Researcher: The target is a nuclear transport factor 2 family protein from Actinomycetes, possibly one domain of it: MTDDQQSGDQQNADGAQNAGDRQTIADALRTVQTYLDGLYAGDVDLLGEAFHEKARLFSATEDELVALDVPAYLAIVAGRPSPASRGDARVDEIVEVSPAGPSTVHVRVRNRYLPKQFTDDLVIVEDRGRWQIISKVWHYDLI

The starting design is a 75-residue minibinder: SNTIEEVWVQHMPDDPETGEKEVLIPIKYSSGTIKVKNQVFLDDLTEDEIKALIKEVAPELTEDLTEEVLSQILA

Co-folded model of the target and the binder:
């Protein structure tokens, strides 16, 4: 007696969604890697690639809210010694990923600019074929 | 309850200075949250050492899921 398996359409739809989610995550994580590489090297060209031109950056760690656009952020990075130039150990961590849909992924990451340990909440979007950070909100602790 | 639904291996670009091969281990939970295990460097490790490393970085994985991750790394 041969069992005839059916419902291939439902299984195919679930499998296609899972593969799409993994590809969406992989695309966002490439952007995160570019961002972390740029931060460690102090490379404003890499950071400029990682950020959407309309991105905004915020932090409430200090008494006054920090609010930056991309040019202001890149100027800060350019105006300081990079972790690589100081010989700092590179200690980065991708903590959590949360895809909202095919064009929007939240990633929590950690990185260091000693004596600060940063935790960044990044939102990464696909816009016109590019995956870029549209929002960075961070907190830091002194270590 | 929030249970592990899926685990896979994400390959990252080789370290540009050392050439080390790093993988990440994303773990998807039934809530939809995906937590990521980092610092899984594979160079010069035996199968047993890789398995021990998986258990160290991802202690929440069952033995079956640990074997699944190991299988993906070794493929």
């Amino acid at each position: 007696m041969t069992d005839d398996q059916q419902s291939g359409d439902q299984q195919n739809a679930d499998g296609a969604q899972n593969a799409g989610d993994r590809q969406t995550i992989a695309d966002a994580l490439r952007t995160v890697q570019t961002y972390l590489d740029g931060l460690y090297a102090g490379d404003v060209d890499l950071l400029g690639e990682a950020f959407h031109e309309k991105a905004r950056l915020f932090s409430a760690t200090e008494d006054e809210l920090v609010a930056l656009d991309v040019p202001a952020y890149l100027a800060i990075v350019a105006g300081r010694p990079s972790p690589a130039s100081r010989g700092d150990a590179r200690v980065d961590e991708i903590v959590e990923v949360s895809p909202a849909g095919p064009s929007t992924v939240h990633v929590r990451v950690r990185n260091r600019y000693l004596p600060k340990q940063f935790t960044d909440d990044l939102v990464i979007v696909e816009d016109r074929g590019r995956w870029q950070i549209i929002s960075k909100v961070w907190h830091y602790d002194l270590i | 309850s929030n249970t592990i639904e899926e685990v896979w291996v994400q390959h990252m670009p080789d370290d540009p200075e050392t050439g080390e091969k790093e993988v990440l281990i994303p773990i998807k939970y039934s809530s939809g949250t995906i937590k990521v295990k980092n610092q899984v460097f594979l160079d010069d490790l035996t199968e047993d050492e890789i398995k021990a490393l998986i258990k160290e970085v991802a202690p929440e994985l069952t033995e079956d899921l640990t074997e699944e991750v190991l299988s993906q790394i070794l493929a």

How does it sit?

Modeller: Every structure and outcome here is computed, not measured. The binder's third strand pairs with a target strand, its Ile34 and Val36 making backbone hydrogen bonds with target Val97 and Val95. Binder Glu6, Trp8 and Gln10 on the first strand, and Met12 just beyond, lie against a target helix.

Researcher: Binder Gln10 rests on target Ala26, and second-strand Leu24 grazes target Leu29 and Ile94. Would you expect glutamine 10 to aspartate with leucine 24 to isoleucine to help engagement?

Modeller: No, they should hinder it. This candidate cannot be placed reliably on the target, so there are no trustworthy contacts to explain why.

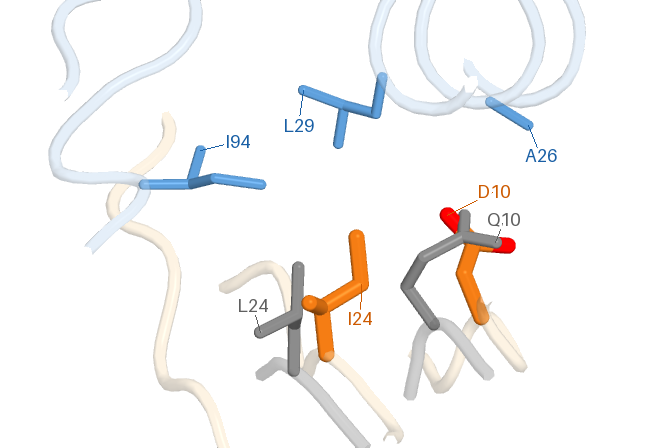
Glutamine 10 to aspartate and leucine 24 to isoleucine, old side chains gray and new orange, with target Ala26, Leu29 and Ile94 in blue. Only one of the repeated predictions is pictured each time, with dashes for its possible hydrogen bonds; some don't hold up in repeat predictions, and the text doesn't count them.

Researcher: Binder Glu22 and Phe41, on the second and third strands, make no lasting target contact. What impact do glutamate 22 to arginine and phenylalanine 41 to tyrosine have?

Modeller: A large positive one is predicted, making this the incumbent, the design that subsequent substitutions build on. Binder Arg22 lies against target Gln33 and forms a salt bridge with Asp37, despite target Arg90 nearby. Binder Pro16 and Glu17 settle onto target Asp37 and Tyr40, and binder Gln10 hydrogen-bonds to the target's Ala26 backbone. Binder Tyr41 stays unengaged, so the charge reversal near an acid is the likelier cause, though it is not isolated.

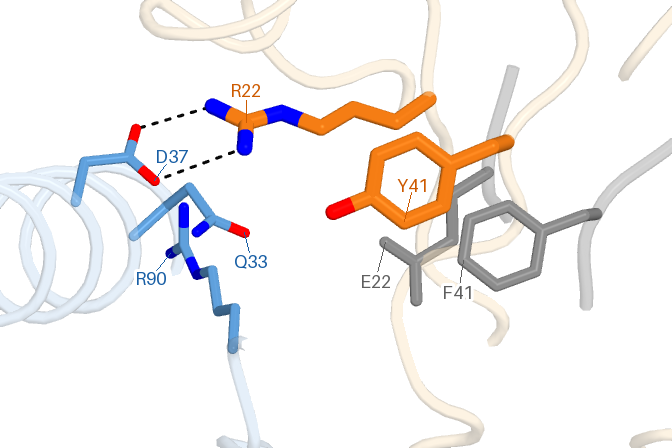
Glutamate 22 to arginine and phenylalanine 41 to tyrosine, with target Gln33, Asp37 and Arg90.

Researcher: Binder Arg22 holds that bridge, and Leu24 now sits against target Leu29 and Ile94. Does arginine 22 to lysine with leucine 24 to phenylalanine enhance affinity?

Modeller: No, predicted affinity is greatly diminished. Phe24 keeps both partners, but Lys22 only brushes target Gln33, and the new contacts of binder Gln10, Pro16 and Glu17 vanish. Lysine may lack arginine's reach, or the ring may shift the fit.

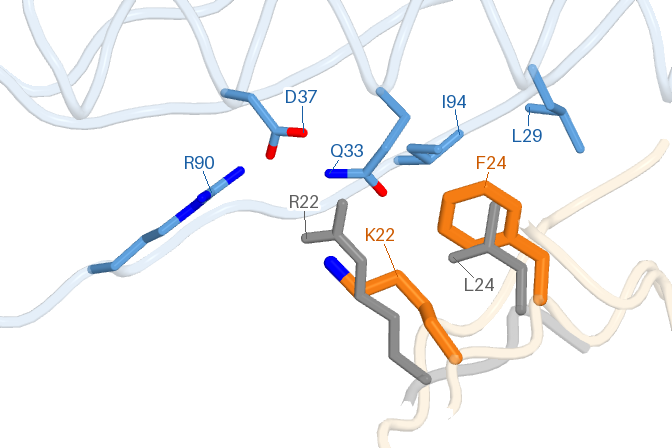
Leucine 24 to phenylalanine and arginine 22 to lysine, with target Leu29, Gln33, Asp37, Arg90 and Ile94.

Researcher: Binder Glu6 forms a salt bridge with the target's own Arg22, while Trp8 covers that arginine and target Ile25. Would glutamate 6 to glutamine with tryptophan 8 to tyrosine hurt the grip?

Modeller: Yes, modelled binding weakens. Gln6 disengages, Tyr8 keeps only the arginine, and binder Val36 loses its backbone bond. Leaving target Arg22 without an acidic partner may contribute, as may the looser strand pairing.

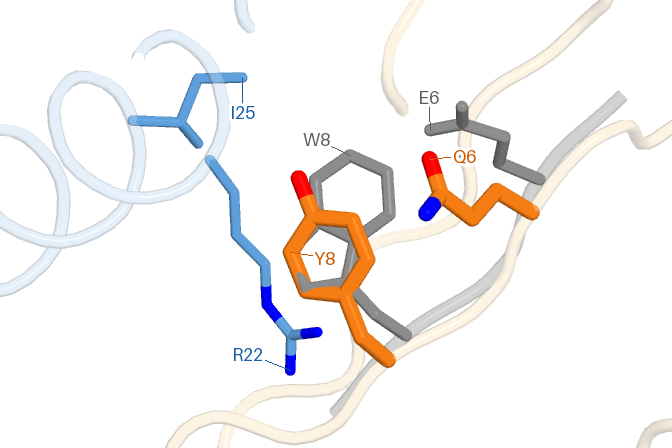
Tryptophan 8 to tyrosine and glutamate 6 to glutamine, with target Arg22 and Ile25.

Researcher: Assume proline 26 to leucine, isoleucine 27 to leucine, leucine 42 to lysine and glutamate 56 to lysine, all at positions without stable target contact. Is binding predicted to drop?

Modeller: No, it's predicted to rise, and this becomes the incumbent. Only second-strand Leu26 reaches the target, lightly touching its Ile25, Leu29 and Val97. Binder Met12 adds contact with target Arg30, and binder Val36 with target Val95 and Glu96. Replacing proline may regularize the strand beside this hydrophobic patch, but the four substitutions share the credit.

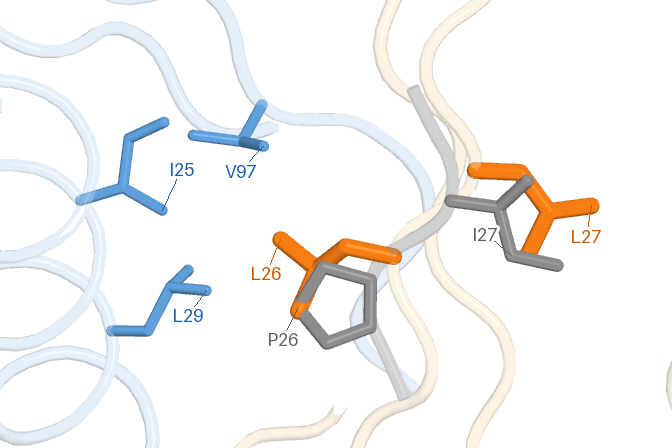
Proline 26 to leucine and isoleucine 27 to leucine, with target Ile25, Leu29 and Val97.

Researcher: In the binder's loop, Asp15 pairs with target Arg90 and Glu17 meets target Tyr40, while binder Gln10 and Arg22 hold their polar bonds. Would you expect glutamine 10 to valine, aspartate 15 to alanine, glutamate 17 to valine and arginine 22 to valine to help?

Modeller: No, they should severely hinder engagement. Val10 keeps target Ala26 without the hydrogen bond, Val17 moves to target Ala41, and Ala15 and Val22 hardly reach the surface. Losing both salt bridges is a plausible cause.

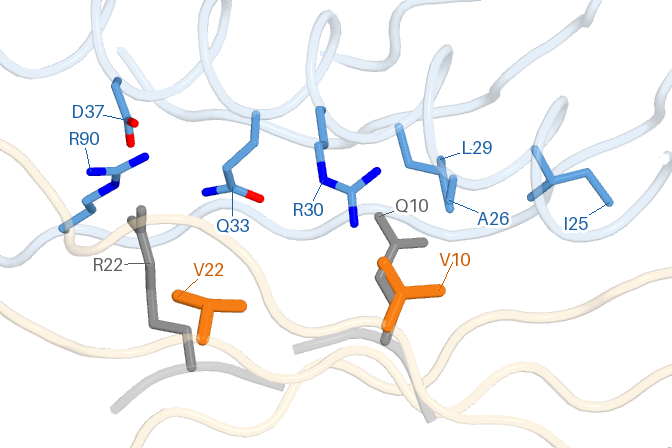
Glutamine 10 to valine and arginine 22 to valine, with target residues including Ala26, Gln33, Asp37 and Arg90.

Researcher: Binder Gln10 bonds to target Ala26, and binder Ile34 lies against target Val97. How would you describe the impact of glutamine 10 to methionine with isoleucine 34 to valine?

Modeller: Negative, the prediction suggests. Met10 trades the hydrogen bond for contact with target Leu29. Val34 preserves isoleucine's contacts, although binder Val36 slips off target Val97. These modest changes single out no cause.

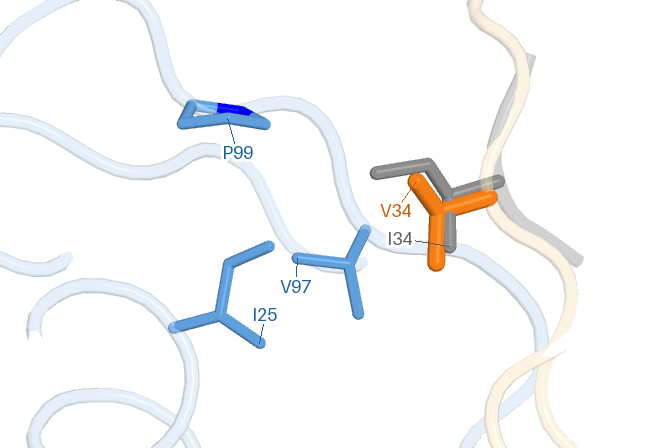
Isoleucine 34 to valine, with target Ile25, Val97 and Pro99.

Researcher: Binder Gln10 and Arg22 engage the target helix, Leu26 skims the hydrophobic patch, and helical Leu65 has no regular partner. Do glutamine 10 to methionine, arginine 22 to glutamate, leucine 26 to phenylalanine and leucine 65 to glutamine enhance affinity?

Modeller: No, computed affinity is sharply diminished. Phe26 sits more fully on the patch and Met10 reaches target Leu29, but binder Glu22, Pro16 and Glu17 lose their contacts. Returning an acid near target Asp37 probably outweighs the extra packing.

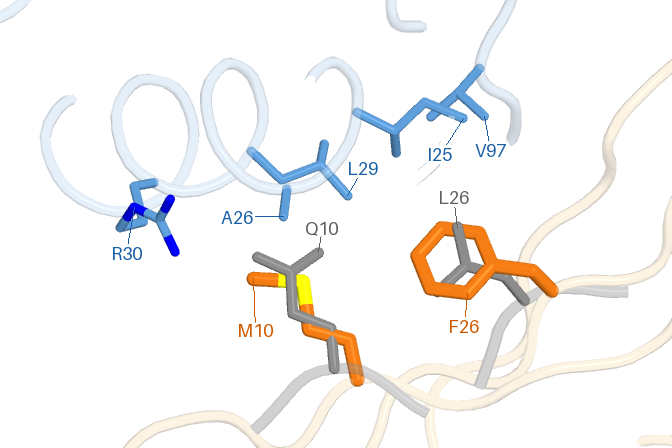
Glutamine 10 to methionine and leucine 26 to phenylalanine, with target Ile25, Ala26, Leu29, Arg30 and Val97.

Researcher: Binder Trp8 covers target Arg22 and Ile25, and binder Gln10 bonds to target Ala26. Would tryptophan 8 to aspartate with glutamine 10 to leucine hurt the grip?

Modeller: No, predicted binding holds about steady, and the incumbent stays. Asp8 takes over from binder Glu6 in bridging to target Arg22, which also bonds to the backbone of binder Val9. Leu10 still touches target Ala26. The new polar contacts may offset the lost ring and glutamine bond.

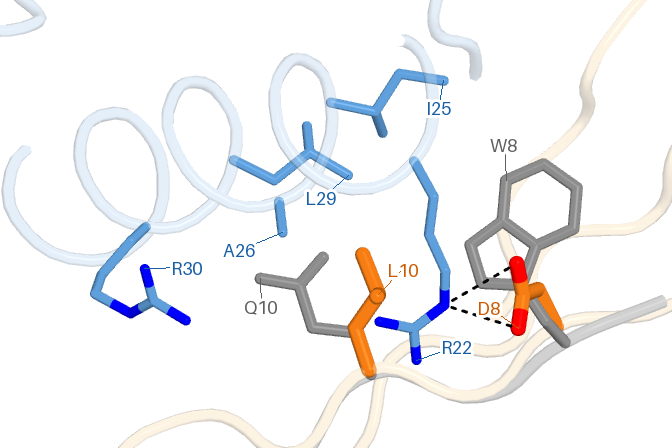
Glutamine 10 to leucine and tryptophan 8 to aspartate, with target Arg22, Ile25, Ala26, Leu29 and Arg30.

Researcher: Binder Glu17 leans on target Tyr40, and binder Lys35 grazes target Val95 and Glu96. Assuming glutamate 17 to glutamine and lysine 35 to arginine, does binding drop?

Modeller: No, it's predicted to stay level, and neither is kept. The contacts persist, suggesting that position 17 needs no charge to lie against the tyrosine.

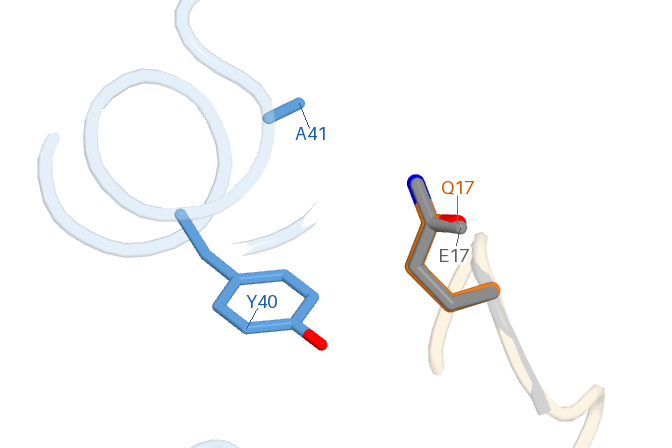
Glutamate 17 to glutamine, with target Tyr40 and Ala41.

Researcher: Binder Leu24 contacts target Leu29 and Ile94, while binder Val36 lies along target Ile94 through Val97. Would you expect leucine 24 to methionine with valine 36 to tyrosine to help?

Modeller: No, engagement is expected to suffer badly. Met24 shifts to target Gln33, and Tyr36 retains only target Ile94, losing the backbone bond. The ring may be too bulky for the paired strands, though methionine could contribute.

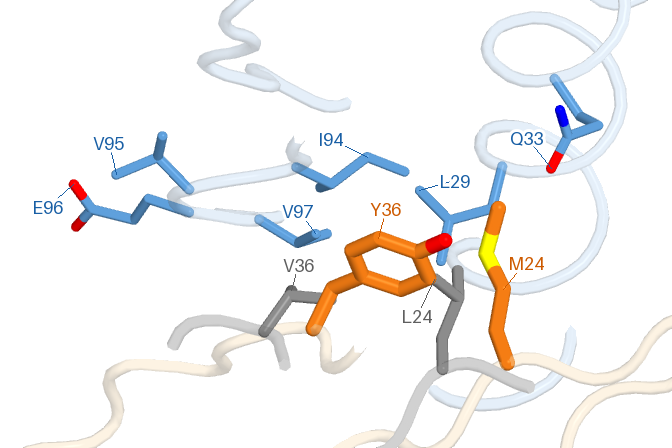
Valine 36 to tyrosine and leucine 24 to methionine, with target Leu29, Gln33 and Ile94 through Val97.

Researcher: Binder Arg22 bridges to target Asp37, and third-strand Asn38 touches target Glu93 and hydrogen-bonds to the Ile94 backbone. What impact do arginine 22 to tyrosine and asparagine 38 to arginine have?

Modeller: Strongly negative, as modelled. Tyr22 merely skims target Gln33, Arg38 finds no stable partner, and binder Leu24 and Val36 lose some packing. Removing two polar anchors probably loosens the sheet's fit.

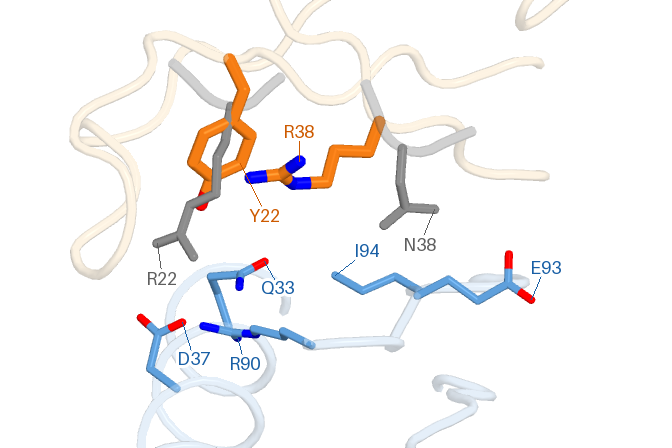
Arginine 22 to tyrosine and asparagine 38 to arginine, with target Gln33, Asp37, Arg90, Glu93 and Ile94.

Researcher: Binder Pro16 rests on target Asp37, and binder Asn38 holds target Ile94. Does proline 16 to lysine with asparagine 38 to arginine enhance affinity?

Modeller: No, predicted affinity is diminished. Arg38 forms a salt bridge and a hydrogen bond with target Asp92, but approaches the target's like-charged Arg90. Binder Lys16 and Glu17 disengage, perhaps because proline helps shape their loop.

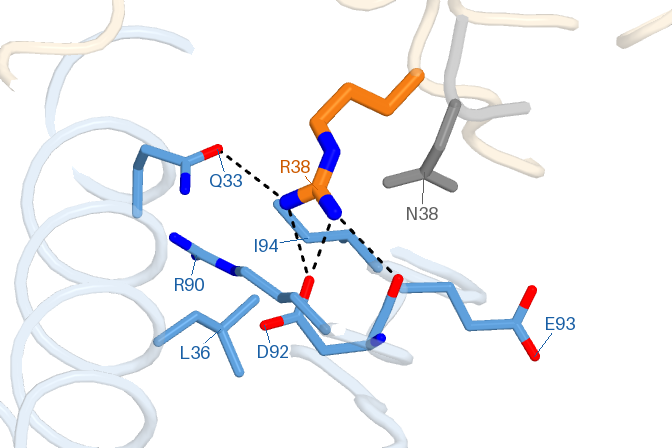
Asparagine 38 to arginine, with target residues including Arg90, Asp92, Glu93 and Ile94.

Researcher: Binder Met12 touches target Arg30 and Gln33, while binder Glu17, Ile34 and Asn38 meet target Tyr40, Val97 and Ile94 respectively. Would methionine 12 to phenylalanine, glutamate 17 to leucine, isoleucine 34 to valine and asparagine 38 to phenylalanine hurt the grip?

Modeller: Yes, modelled binding weakens greatly. Phe12 adds target Leu29 and Val34 holds its place, but Leu17 detaches and Phe38 only brushes target Gln33. Losing asparagine's hydrogen bond and the loop contacts likely matters.

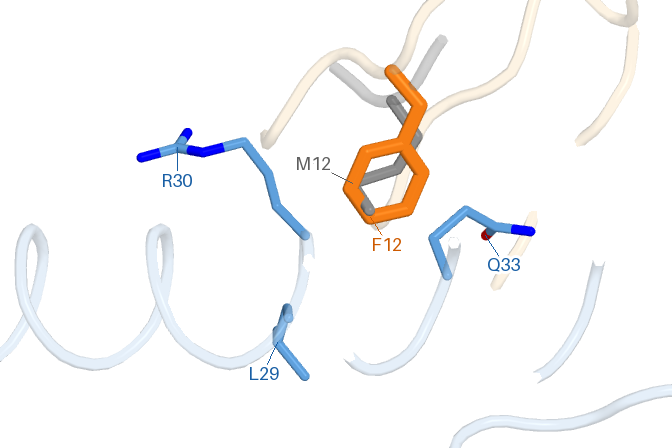
Methionine 12 to phenylalanine, with target Leu29, Arg30 and Gln33.

Researcher: Binder Glu17, Arg22 and Thr33 meet target Tyr40, Asp37 and Glu96 respectively, and loop residue Thr62 is unengaged. Assuming glutamate 17 to valine, arginine 22 to valine, threonine 33 to isoleucine and threonine 62 to serine, does binding drop?

Modeller: Yes, it's predicted to drop. Val17 and Ile33 keep their partners, whereas Val22 scarcely reaches target Gln33, making the missing salt bridge the main suspect.

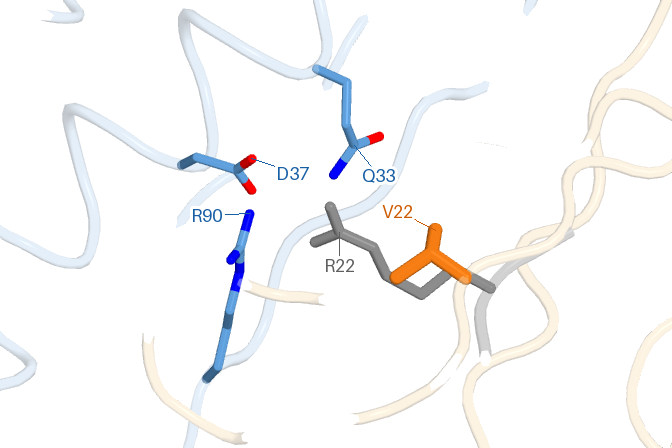
Arginine 22 to valine, with target Gln33, Asp37 and Arg90.

Researcher: Binder Arg22 pairs with target Asp37, binder Leu24 and Asn38 both contact target Ile94, and binder Thr62 is free. Would you expect arginine 22 to glutamine, leucine 24 to glutamine, asparagine 38 to glutamine and threonine 62 to serine to help?

Modeller: No, they should greatly hinder engagement. Gln22 detaches, Gln24 keeps only target Leu29, and Gln38 bonds to target Gln33 instead. Binder Val36 loses its backbone bond. A new bridge from binder Lys35 to target Glu96 apparently cannot compensate.

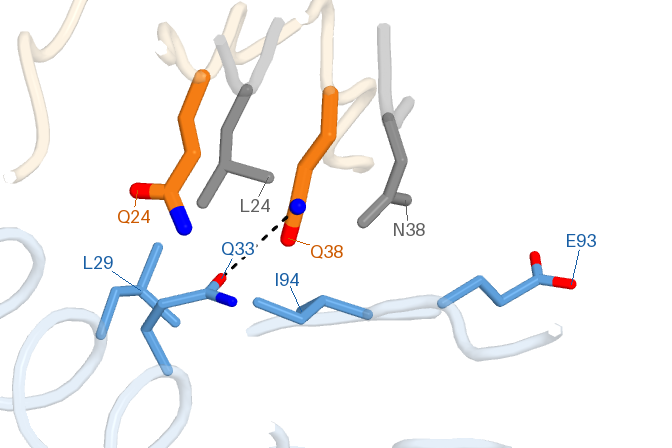
Leucine 24 to glutamine and asparagine 38 to glutamine, with target Leu29, Gln33, Glu93 and Ile94.

Researcher: Binder Asp15 and Arg22 bridge to target Arg90 and Asp37. How would you describe the impact of aspartate 15 to alanine with arginine 22 to threonine?

Modeller: Negative, by the prediction. Neither new residue holds a contact. Binder Glu17 picks up the bridge to target Arg90, so leaving target Asp37 unpaired may be the greater cost.

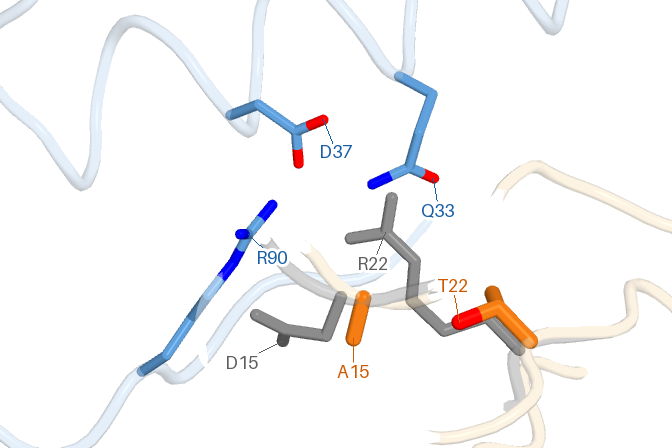
Arginine 22 to threonine and aspartate 15 to alanine, with target Gln33, Asp37 and Arg90.

Researcher: Which design is best overall?

Modeller: The incumbent carrying Arg22, Leu26, Leu27, Tyr41, Lys42 and Lys56 has a confidently modelled interface and is predicted to bind far better than the start: SNTIEEVWVQHMPDDPETGEKRVLILLKYSSGTIKVKNQVYKDDLTEDEIKALIKKVAPELTEDLTEEVLSQILA

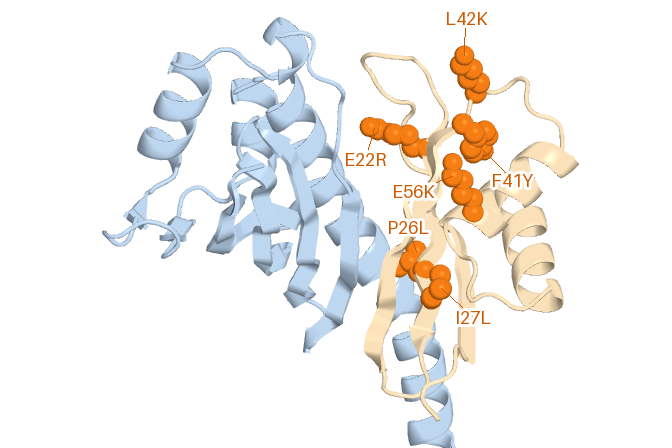
The final complex, target pale blue and binder pale orange, with side chains that differ from the start as orange spheres.

Researcher: What does this target want from a binder?

Modeller: The predictions favor a strand paired with target Val95 and Val97, carrying branched hydrophobic Ile34 and Val36, with Asn38 bonding to the target's Ile94 backbone. Beside it, they favor binder leucines at 24 and 26 over the hydrophobic patch around target Leu29.

They also favor matched charges: binder Arg22 for target Asp37, binder Asp15 for target Arg90, and an acid at binder position 6 or 8 for target Arg22. Binder Gln10, Met12, Pro16 and Glu17 extend contact along the target's helical face, although Trp8, Gln10 and Glu17 are replaceable in some combinations.

They disfavor replacing binder Arg22, even with lysine, enlarging positions 36 or 38, and trading polar anchors for hydrophobic bulk. Since every candidate combines substitutions, each preference remains an inference.